Biochemist: What is the target, and where does the antibody sit on it?

Structural biologist: It is a DUF7700 domain-containing protein from a Poribacteria bacterium, possibly just one domain of it. The site spans helices, strand residues and an arginine-rich loop. All structures here are computed, and each change's effect is inferred from a predicted interface, not measured.

Biochemist: The target sequence is: MANQKHDLVEYPIQDNVRLEAYWRDDAGGRGPAASLYVYDDEIMRFDCFGSDNGHCHFNLRQTRGRRWMYPEGSFQDHIQQSLFDLRTNLNFCLQTHQDERVQEVQIERESLEQAAQQVEAHLLVLADKLQHDIT

The starting antibody Fv is: VH: EVQLVESGGGLVQPGGSLRLSCAASGFTFSDYWMVWVRQAPGKGLEWVAFINKDGSNKYYADTMKGRFTISRDNSKNTLYLQMNSLRAEDTAVYYCTRESPRTNSLDVWGQGTLVTVSS VL: DIQMTQSPSSLSASVGDRVTITCSASSSITFLYWYQQKPGKSPKPWIYRATYLQSGVPSRFSGSGSGTDFTLTISSLQPEDFATYYCQHAFGAIDTFGQGTKVEIK

Backbone model:
């Protein structure tokens, strides 16, 4: 069963490269999330789930299910860490990807930064919504 | 007690083959990514291979060049390393270790098994 | 691939000394780990994600750094701290260890 992306917003960066910001509530956890796609392949996913459940994935097809856990923290802490990882690890993910088309991608730095700021803003709105949505 | 116990090491001639086993106990083996790391005598640690939970993804250091195959049998709680076309530089203690799902560090290590490749 | 270079390769120090070990990556990384290994024993996880101590690691140990340059510091060396320390980059499908730094008694 595919994971549902709620309140999804897409942020184009360049041809064949986009960020997505959304929230999830499924078996993997609940909270704000973001994904980076290159040639419709999910290169990075950030699950900003807060508490002890925030984590990320890199080159997801190659690393199938491997999670890099964040330290215990708030949604906001995990969002901040995720945006840092996006900025610092993206080129490494591209260069080590098994698809040669992905390896050759050069990401426009200013477009990435603009999209990253918009993603951060949307994720923070979602975090506030989810914190006040007591059930 | 969480344990990993390697076996199958020994003396082998260059060009030979050897299969290492690692028996896991005290934890749910199928919930963990598993890793082989080796250490040549008097030298540092060298990552060899890792395998995901169900064995569908396997990854190797470049220096193994398709000579080694990592595998697992979750019904037997056992990790394997098939080593073919062995060379003198493959002489090392081979450690079985697991990746912590919490920290991604290699949190439990076996005692290692010595592989000696010599004429 | 990322190359991990530790400095120094070995050092001699006295109990009570402040010891600093460095690990340099050939390009910027985020996922850096430290391990302690005593002679004849298997490695133990020590620090994860550059700065977080594993459970049971004494507070005299600390990790710092980001980008390409990382350090492990022992604020006041104790007899049980004489060991070899390895840094490791673990990312995606590839793991790389530094060559190790041996801390010896003077």
């Amino acid at each position: 069963m595919a994971n549902q992306k709620h309140d999804l917003v897409e942020y184009p960066i360049q041809d064949n490269v986009r960020l997505e910001a959304y929230w999830r509530d499924d078996a993997g956890g609940r909270g704000p999330a973001a994904s980076l796609y290159v040639y419709d392949d999910e290169i990075m996913r950030f699950d900003c789930f807060g508490s002890d459940n925030g984590h990320c994935h890199f080159n997801l097809r190659q690393t199938r299910g491997r999670r890099w856990m964040y330290p215990e923290g708030s949604f906001q802490d995990h969002i901040q860490q995720s945006l840092f990882d996006l900025r610092t690890n993206l080129n490494f993910c591209l260069q080590t990807h098994q698809d040669e088309r992905v390896q050759e991608v050069q990401i426009e730095r200013e477009s990435l930064e603009q999209a990253a700021q918009q993603v951060e803003a949307h994720l923070l709105v979602l975090a506030d919504k989810l914190q006040h949505d007591i059930t | 007690e969480v344990q990993l116990v390697e076996s199958g090491g020994g003396l082998v001639q260059p060009g030979g083959s050897l299969r290492l086993s690692c028996a896991a106990s005290g934890f749910t083996f199928s919930d963990y990514w598993m890793v082989w790391v080796r250490q040549a005598p008097g030298k540092g640690l060298e990552w060899v291979a890792f395998i995901n939970k169900d064995g569908s993804n396997k990854y190797y250091a470049d220096t193994m060049k398709g000579r080694f195959t990592i595998s697992r049998d979750n019904s037997k709680n056992t990790l394997y390393l098939q080593m073919n076309s062995l060379r003198a530089e493959d002489t090392a203690v081979y450690y079985c270790t697991r990746e912590s799902p919490r920290t991604n560090s290699l949190d439990v290590w076996g005692q290692g098994t010595l592989v000696t490749v010599s004429s | 691939d990322i190359q991990m270079t530790q400095s120094p390769s070995s050092l001699s120090a006295s109990v009570g000394d402040r010891v600093t070990i460095t690990c340099s990556a050939s390009s910027s990384i985020t996922f850096l780990y430290w391990y302690q290994q005593k002679p004849g024993k298997s490695p133990k996880p020590w620090i994860y994600r550059a700065t977080y101590l594993q459970s049971g690691v004494p507070s005299r140990f600390s990790g710092s750094g980001s980008g390409t340059d990382f350090t492990l510091t022992i604020s006041s060396l104790q007899p049980e701290d004489f060991a070899t320390y390895y840094c490791q980059h673990a990312f995606g499908a590839i793991d790389t260890f530094g060559q190790g730094t041996k801390v010896e008694i003077k």

Numbering runs sequentially along each chain, and residues without VH or VL are the target's. What happens with VH p.Glu99Pro in CDR-H3 plus VL p.Phe31Leu in CDR-L1?

Structural biologist: The pair is predicted to impair binding. In the baseline, our best design so far, VH Glu99 forms a salt bridge with Arg66, while VL Phe31 rests against Phe58 and Trp68. The variant has no reliable pose, and losing either the charge or the ring could be responsible.

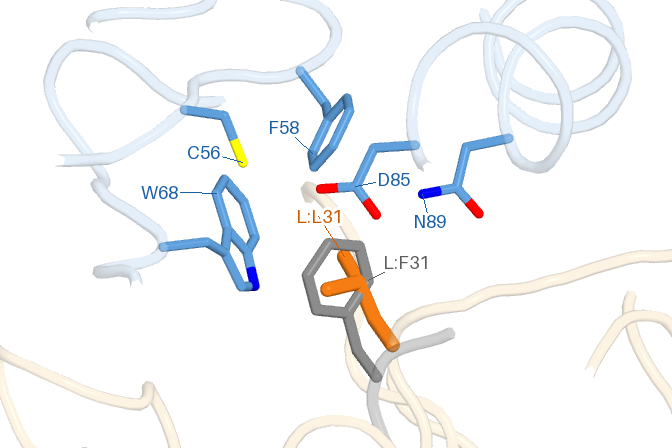
VL p.Phe31Leu near target Phe58 and Trp68, with the old side chain gray, the new one orange and target residues blue. These views use one predicted model apiece and draw its polar contacts as dashes; the discussion ignores those that don't recur across predictions.

Biochemist: And VL p.Phe31Leu with VL p.Tyr33Arg, also in CDR-L1?

Structural biologist: This design is disfavored by the calculation, again without a trustworthy pose. VL Tyr33 only grazes Trp68 in the baseline. The swap shared by both designs suggests that the VL Phe31 ring matters, but it is never tested alone.

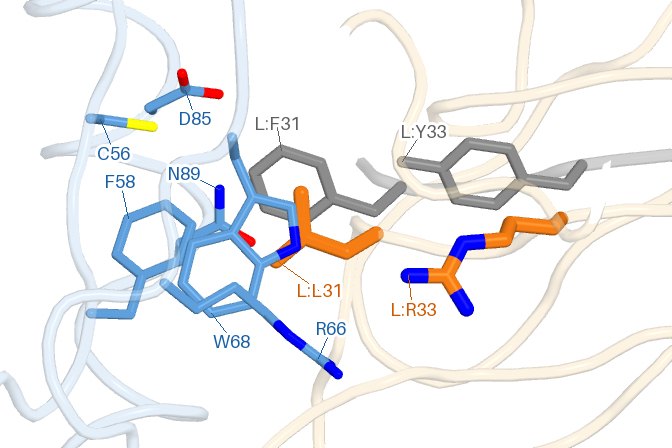
VL p.Phe31Leu and VL p.Tyr33Arg near target Phe58, Arg66 and Trp68.

Biochemist: What about VL p.Gly92Val in CDR-L3?

Structural biologist: That is predicted to improve binding and becomes the baseline. Valine keeps glycine's backbone hydrogen bond to Arg66 and adds packing against Thr63, probably filling empty space. Elsewhere, VH Phe50 now leans on Arg66, and VH Asn57 hydrogen-bonds to the Gln62 backbone.

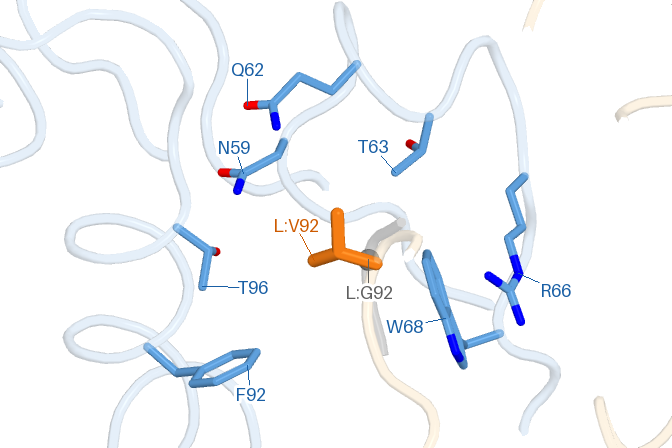
VL p.Gly92Val near target Thr63, Arg66 and Trp68.

Biochemist: Next, VL p.Arg49Lys in CDR-L2 with VL p.Phe91Ile in CDR-L3?

Structural biologist: Together they are expected to reduce affinity. VL Arg49 hydrogen-bonds to the Met69 backbone, whereas lysine hardly reaches that residue. At VL 91, isoleucine retains Phe58 and Asn89 but gives up Phe92 and Cys93. Either loss may outweigh the contacts gained nearby.

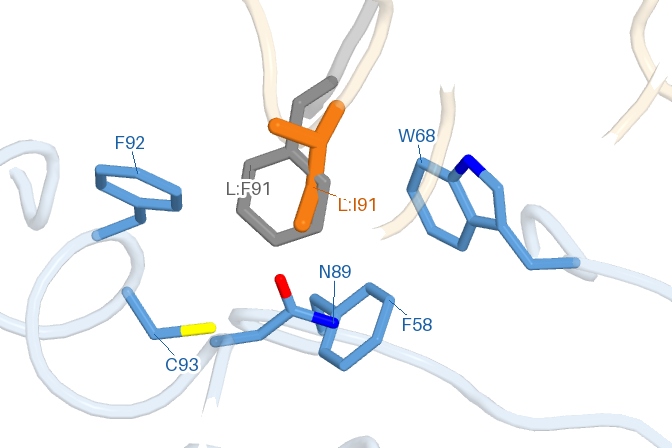
VL p.Phe91Ile near target Phe58, Asn89, Phe92 and Cys93.

Biochemist: What does VL p.Tyr33Phe do?

Structural biologist: Predicted binding is essentially unchanged, so the baseline stands. Tyrosine merely brushes Trp68, and phenylalanine makes no lasting contact. The hydroxyl seems dispensable.

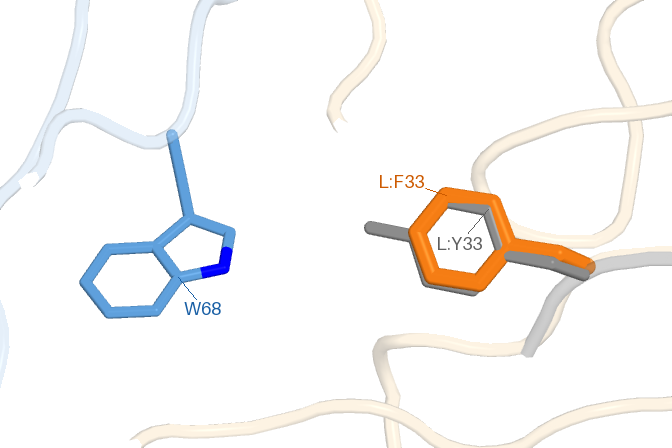
VL p.Tyr33Phe near target Trp68.

Biochemist: And VH p.Asn57Asp in CDR-H2 with VL p.Thr30Phe in CDR-L1?

Structural biologist: Expected affinity stays about level, and neither is kept. Aspartate trades the Gln62 backbone hydrogen bond for a salt bridge with Arg64. Phenylalanine exchanges a hydrogen bond to Asn89 for packing against Phe58, Trp68, Asn89 and Phe92. However, VH Phe50, VH Tyr59 and VL Ile2 lose contacts, so gains and losses may cancel.

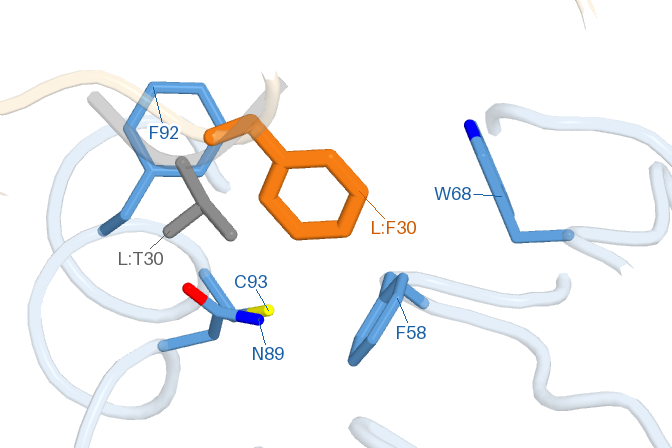
VL p.Thr30Phe near target Phe58, Trp68, Asn89 and Phe92, with the old binder overlaid on the new pose.

Biochemist: How does VH p.Asn104Ile in CDR-H3 fare?

Structural biologist: It is predicted to destabilize the complex severely. Asparagine hydrogen-bonds to the Arg67 backbone and lies against Trp68; with isoleucine, no dependable pose emerges. Isoleucine is similar in size but branched and nonpolar, so the amide's fit to the target backbone is probably important.

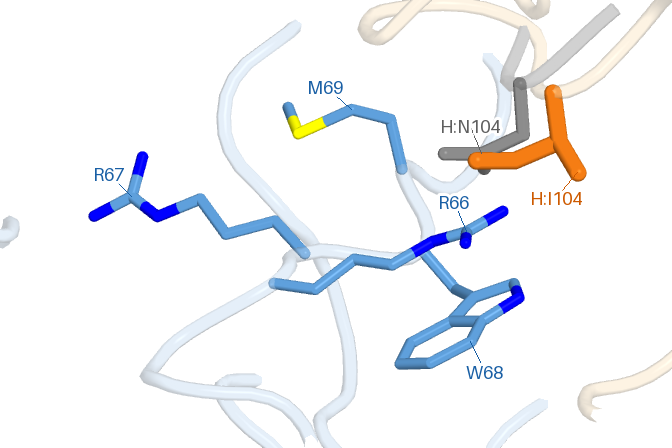
VH p.Asn104Ile near target Arg67, Trp68 and Met69.

Biochemist: What about VH p.Tyr59Arg in CDR-H2 with VH p.Glu99Gly?

Structural biologist: The calculation strongly disfavors them, and the pose is uncertain. They remove the tyrosine that hydrogen-bonds to the Gln62 backbone and the glutamate that pairs with Arg66. Both also make the binder more positive beside an arginine-rich loop, a plausible penalty, though their effects cannot be separated.

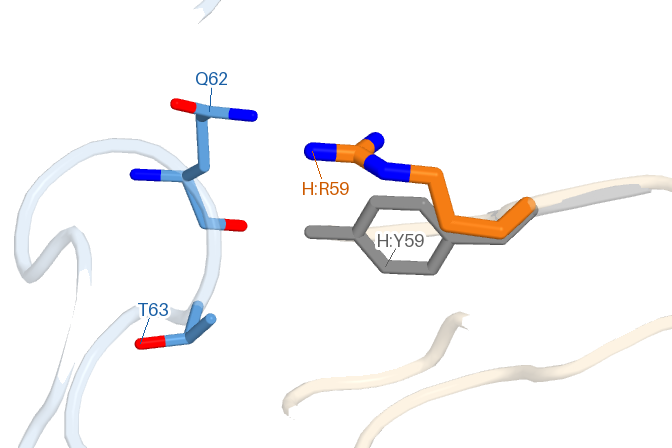
VH p.Tyr59Arg near target Gln62 and Thr63, with the variant overlaid on the earlier design's pose.

Biochemist: And VH p.Trp33Asp in CDR-H1 with VH p.Ser56Asp in CDR-H2?

Structural biologist: These are expected to enhance affinity, and both enter the baseline. At VH 33, packing against Arg66 gives way to a salt bridge. At VH 56, a hydrogen bond to Arg64 becomes a salt bridge with packing. Charge complementarity is the likely reason, although neither swap earns the credit alone. The VL chain also gains contacts with Trp68, Thr88 and Thr96, while VH Tyr59 loses its hydrogen bond and VL Phe31 its contact with Asn89.

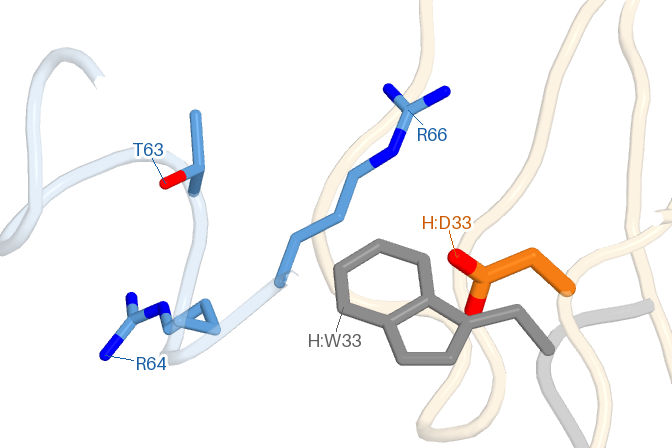
VH p.Trp33Asp near target Thr63, Arg64 and Arg66.

Biochemist: What follows from VL p.Phe91Leu and VL p.Ala93Glu, both in CDR-L3?

Structural biologist: The pair is predicted to stabilize the complex and is carried forward. Leucine keeps Phe58, Asn89 and Phe92, releases Cys93 and picks up Trp68. Unlike the earlier isoleucine, it stays against Phe92, so its shape may suit this aromatic patch better, though the accompanying swaps differ. Glutamate touches Thr96 as alanine does, with no salt bridge to explain a benefit. VL Val92 also regains Thr63.

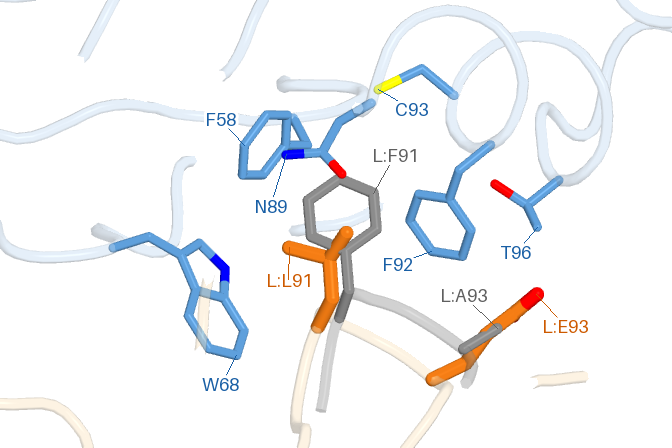
VL p.Phe91Leu and VL p.Ala93Glu near target Phe58, Trp68, Phe92 and Thr96.

Biochemist: And VH p.Thr103Asn in CDR-H3 with VL p.Ile94Ser in CDR-L3?

Structural biologist: The calculation shows no real preference, so the baseline is retained. Either residue at VH 103 only skims Met69, and serine at VL 94 still meets Phe92. Both positions appear tolerant of these swaps.

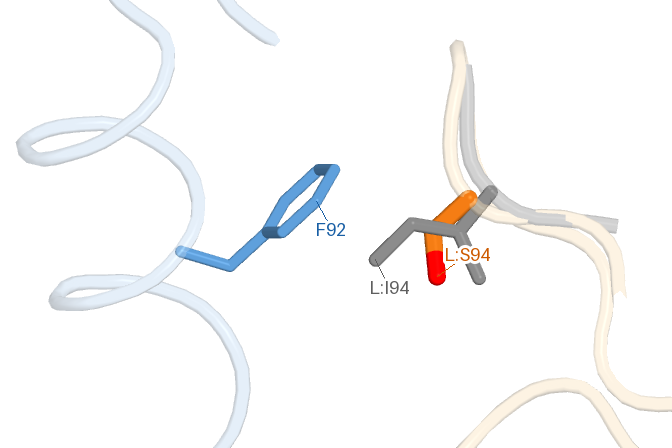
VL p.Ile94Ser near target Phe92.

Biochemist: What about VL p.Tyr48Arg in the framework?

Structural biologist: Binding is predicted to be impaired. Both side chains lie against Pro71, and VL Phe31 even gains Cys56, so the contacts don't explain it. Perhaps an aromatic ring suits proline better than a flexible, charged chain does.

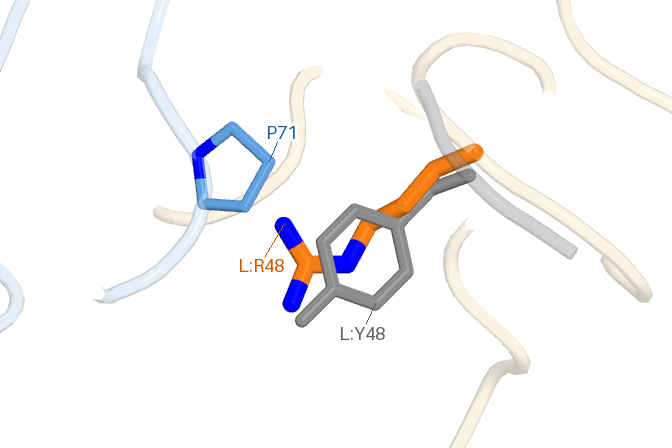
VL p.Tyr48Arg near target Pro71.

Biochemist: And VH p.Tyr59Asn?

Structural biologist: It is expected to reduce affinity. Tyrosine now only brushes Gln62 and Thr63, and asparagine has no stable contact. VL Glu93 gains a hydrogen bond to Gln62 but leaves Thr96, and VL Val92 leaves Thr63. The ring may therefore help position CDR-L3.

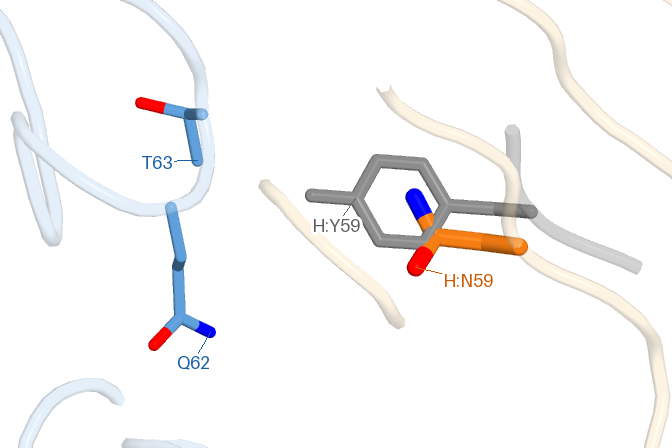
VH p.Tyr59Asn near target Gln62 and Thr63.

Biochemist: What does VH p.Asp33Phe do?

Structural biologist: It is predicted to impair binding greatly. The salt bridge with Arg66 becomes simple packing. VH Tyr59 recovers its hydrogen bond, but VH Asp56 stops packing against Arg64, and VL Tyr48 and VL Arg49 leave Pro71. This lone swap supports the inference that Arg66 prefers an acid here to an aromatic ring.

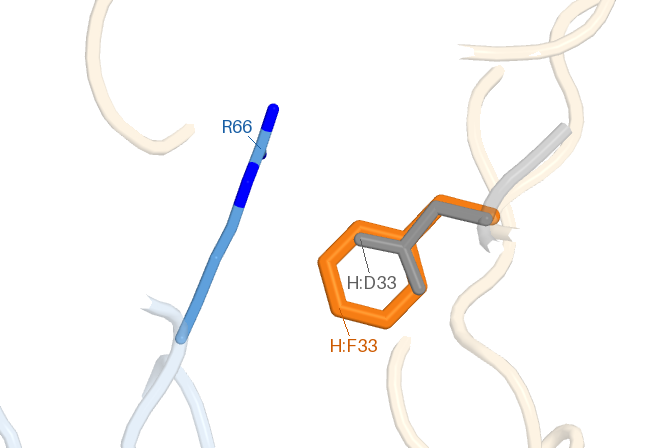
VH p.Asp33Phe near target Arg66.

Biochemist: Which design is best overall?

Structural biologist: The one combining VH p.Trp33Asp and p.Ser56Asp with VL p.Phe91Leu, p.Gly92Val and p.Ala93Glu. Its interface is confidently modelled, and it is predicted to bind far better than the start.

Its sequence is: VH: EVQLVESGGGLVQPGGSLRLSCAASGFTFSDYDMVWVRQAPGKGLEWVAFINKDGDNKYYADTMKGRFTISRDNSKNTLYLQMNSLRAEDTAVYYCTRESPRTNSLDVWGQGTLVTVSS VL: DIQMTQSPSSLSASVGDRVTITCSASSSITFLYWYQQKPGKSPKPWIYRATYLQSGVPSRFSGSGSGTDFTLTISSLQPEDFATYYCQHALVEIDTFGQGTKVEIK

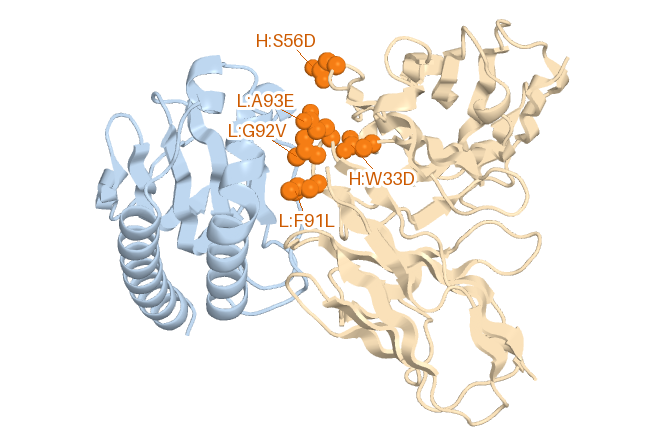
The final complex, with the target pale blue, the binder pale orange and side chains that differ from the start as orange spheres.

Biochemist: So what does this target want from a binder?

Structural biologist: The predictions favor acids facing its arginines: VH Asp33 and VH Glu99 at Arg66, and VH Asp56 at Arg64. They favor an amide at VH 104 for the loop backbone, and hydrophobic VL Phe31, VL Leu91 and VL Val92 against the patch formed by Phe58, Trp68 and Phe92. In the final model, VH Arg102 pairs with Asp52 and VL Arg49 with Asp85, so charge needs matching locally.

They also favor keeping tyrosine at VH 59 and VL 48, even where contact looks light. The swaps to avoid are those that remove the acids at Arg66, make VH 104 nonpolar or put arginine against Pro71 at VL 48. Evidence for VH 56, VH 99, VL 31 and VL 91 is less direct, because each changes only alongside another swap.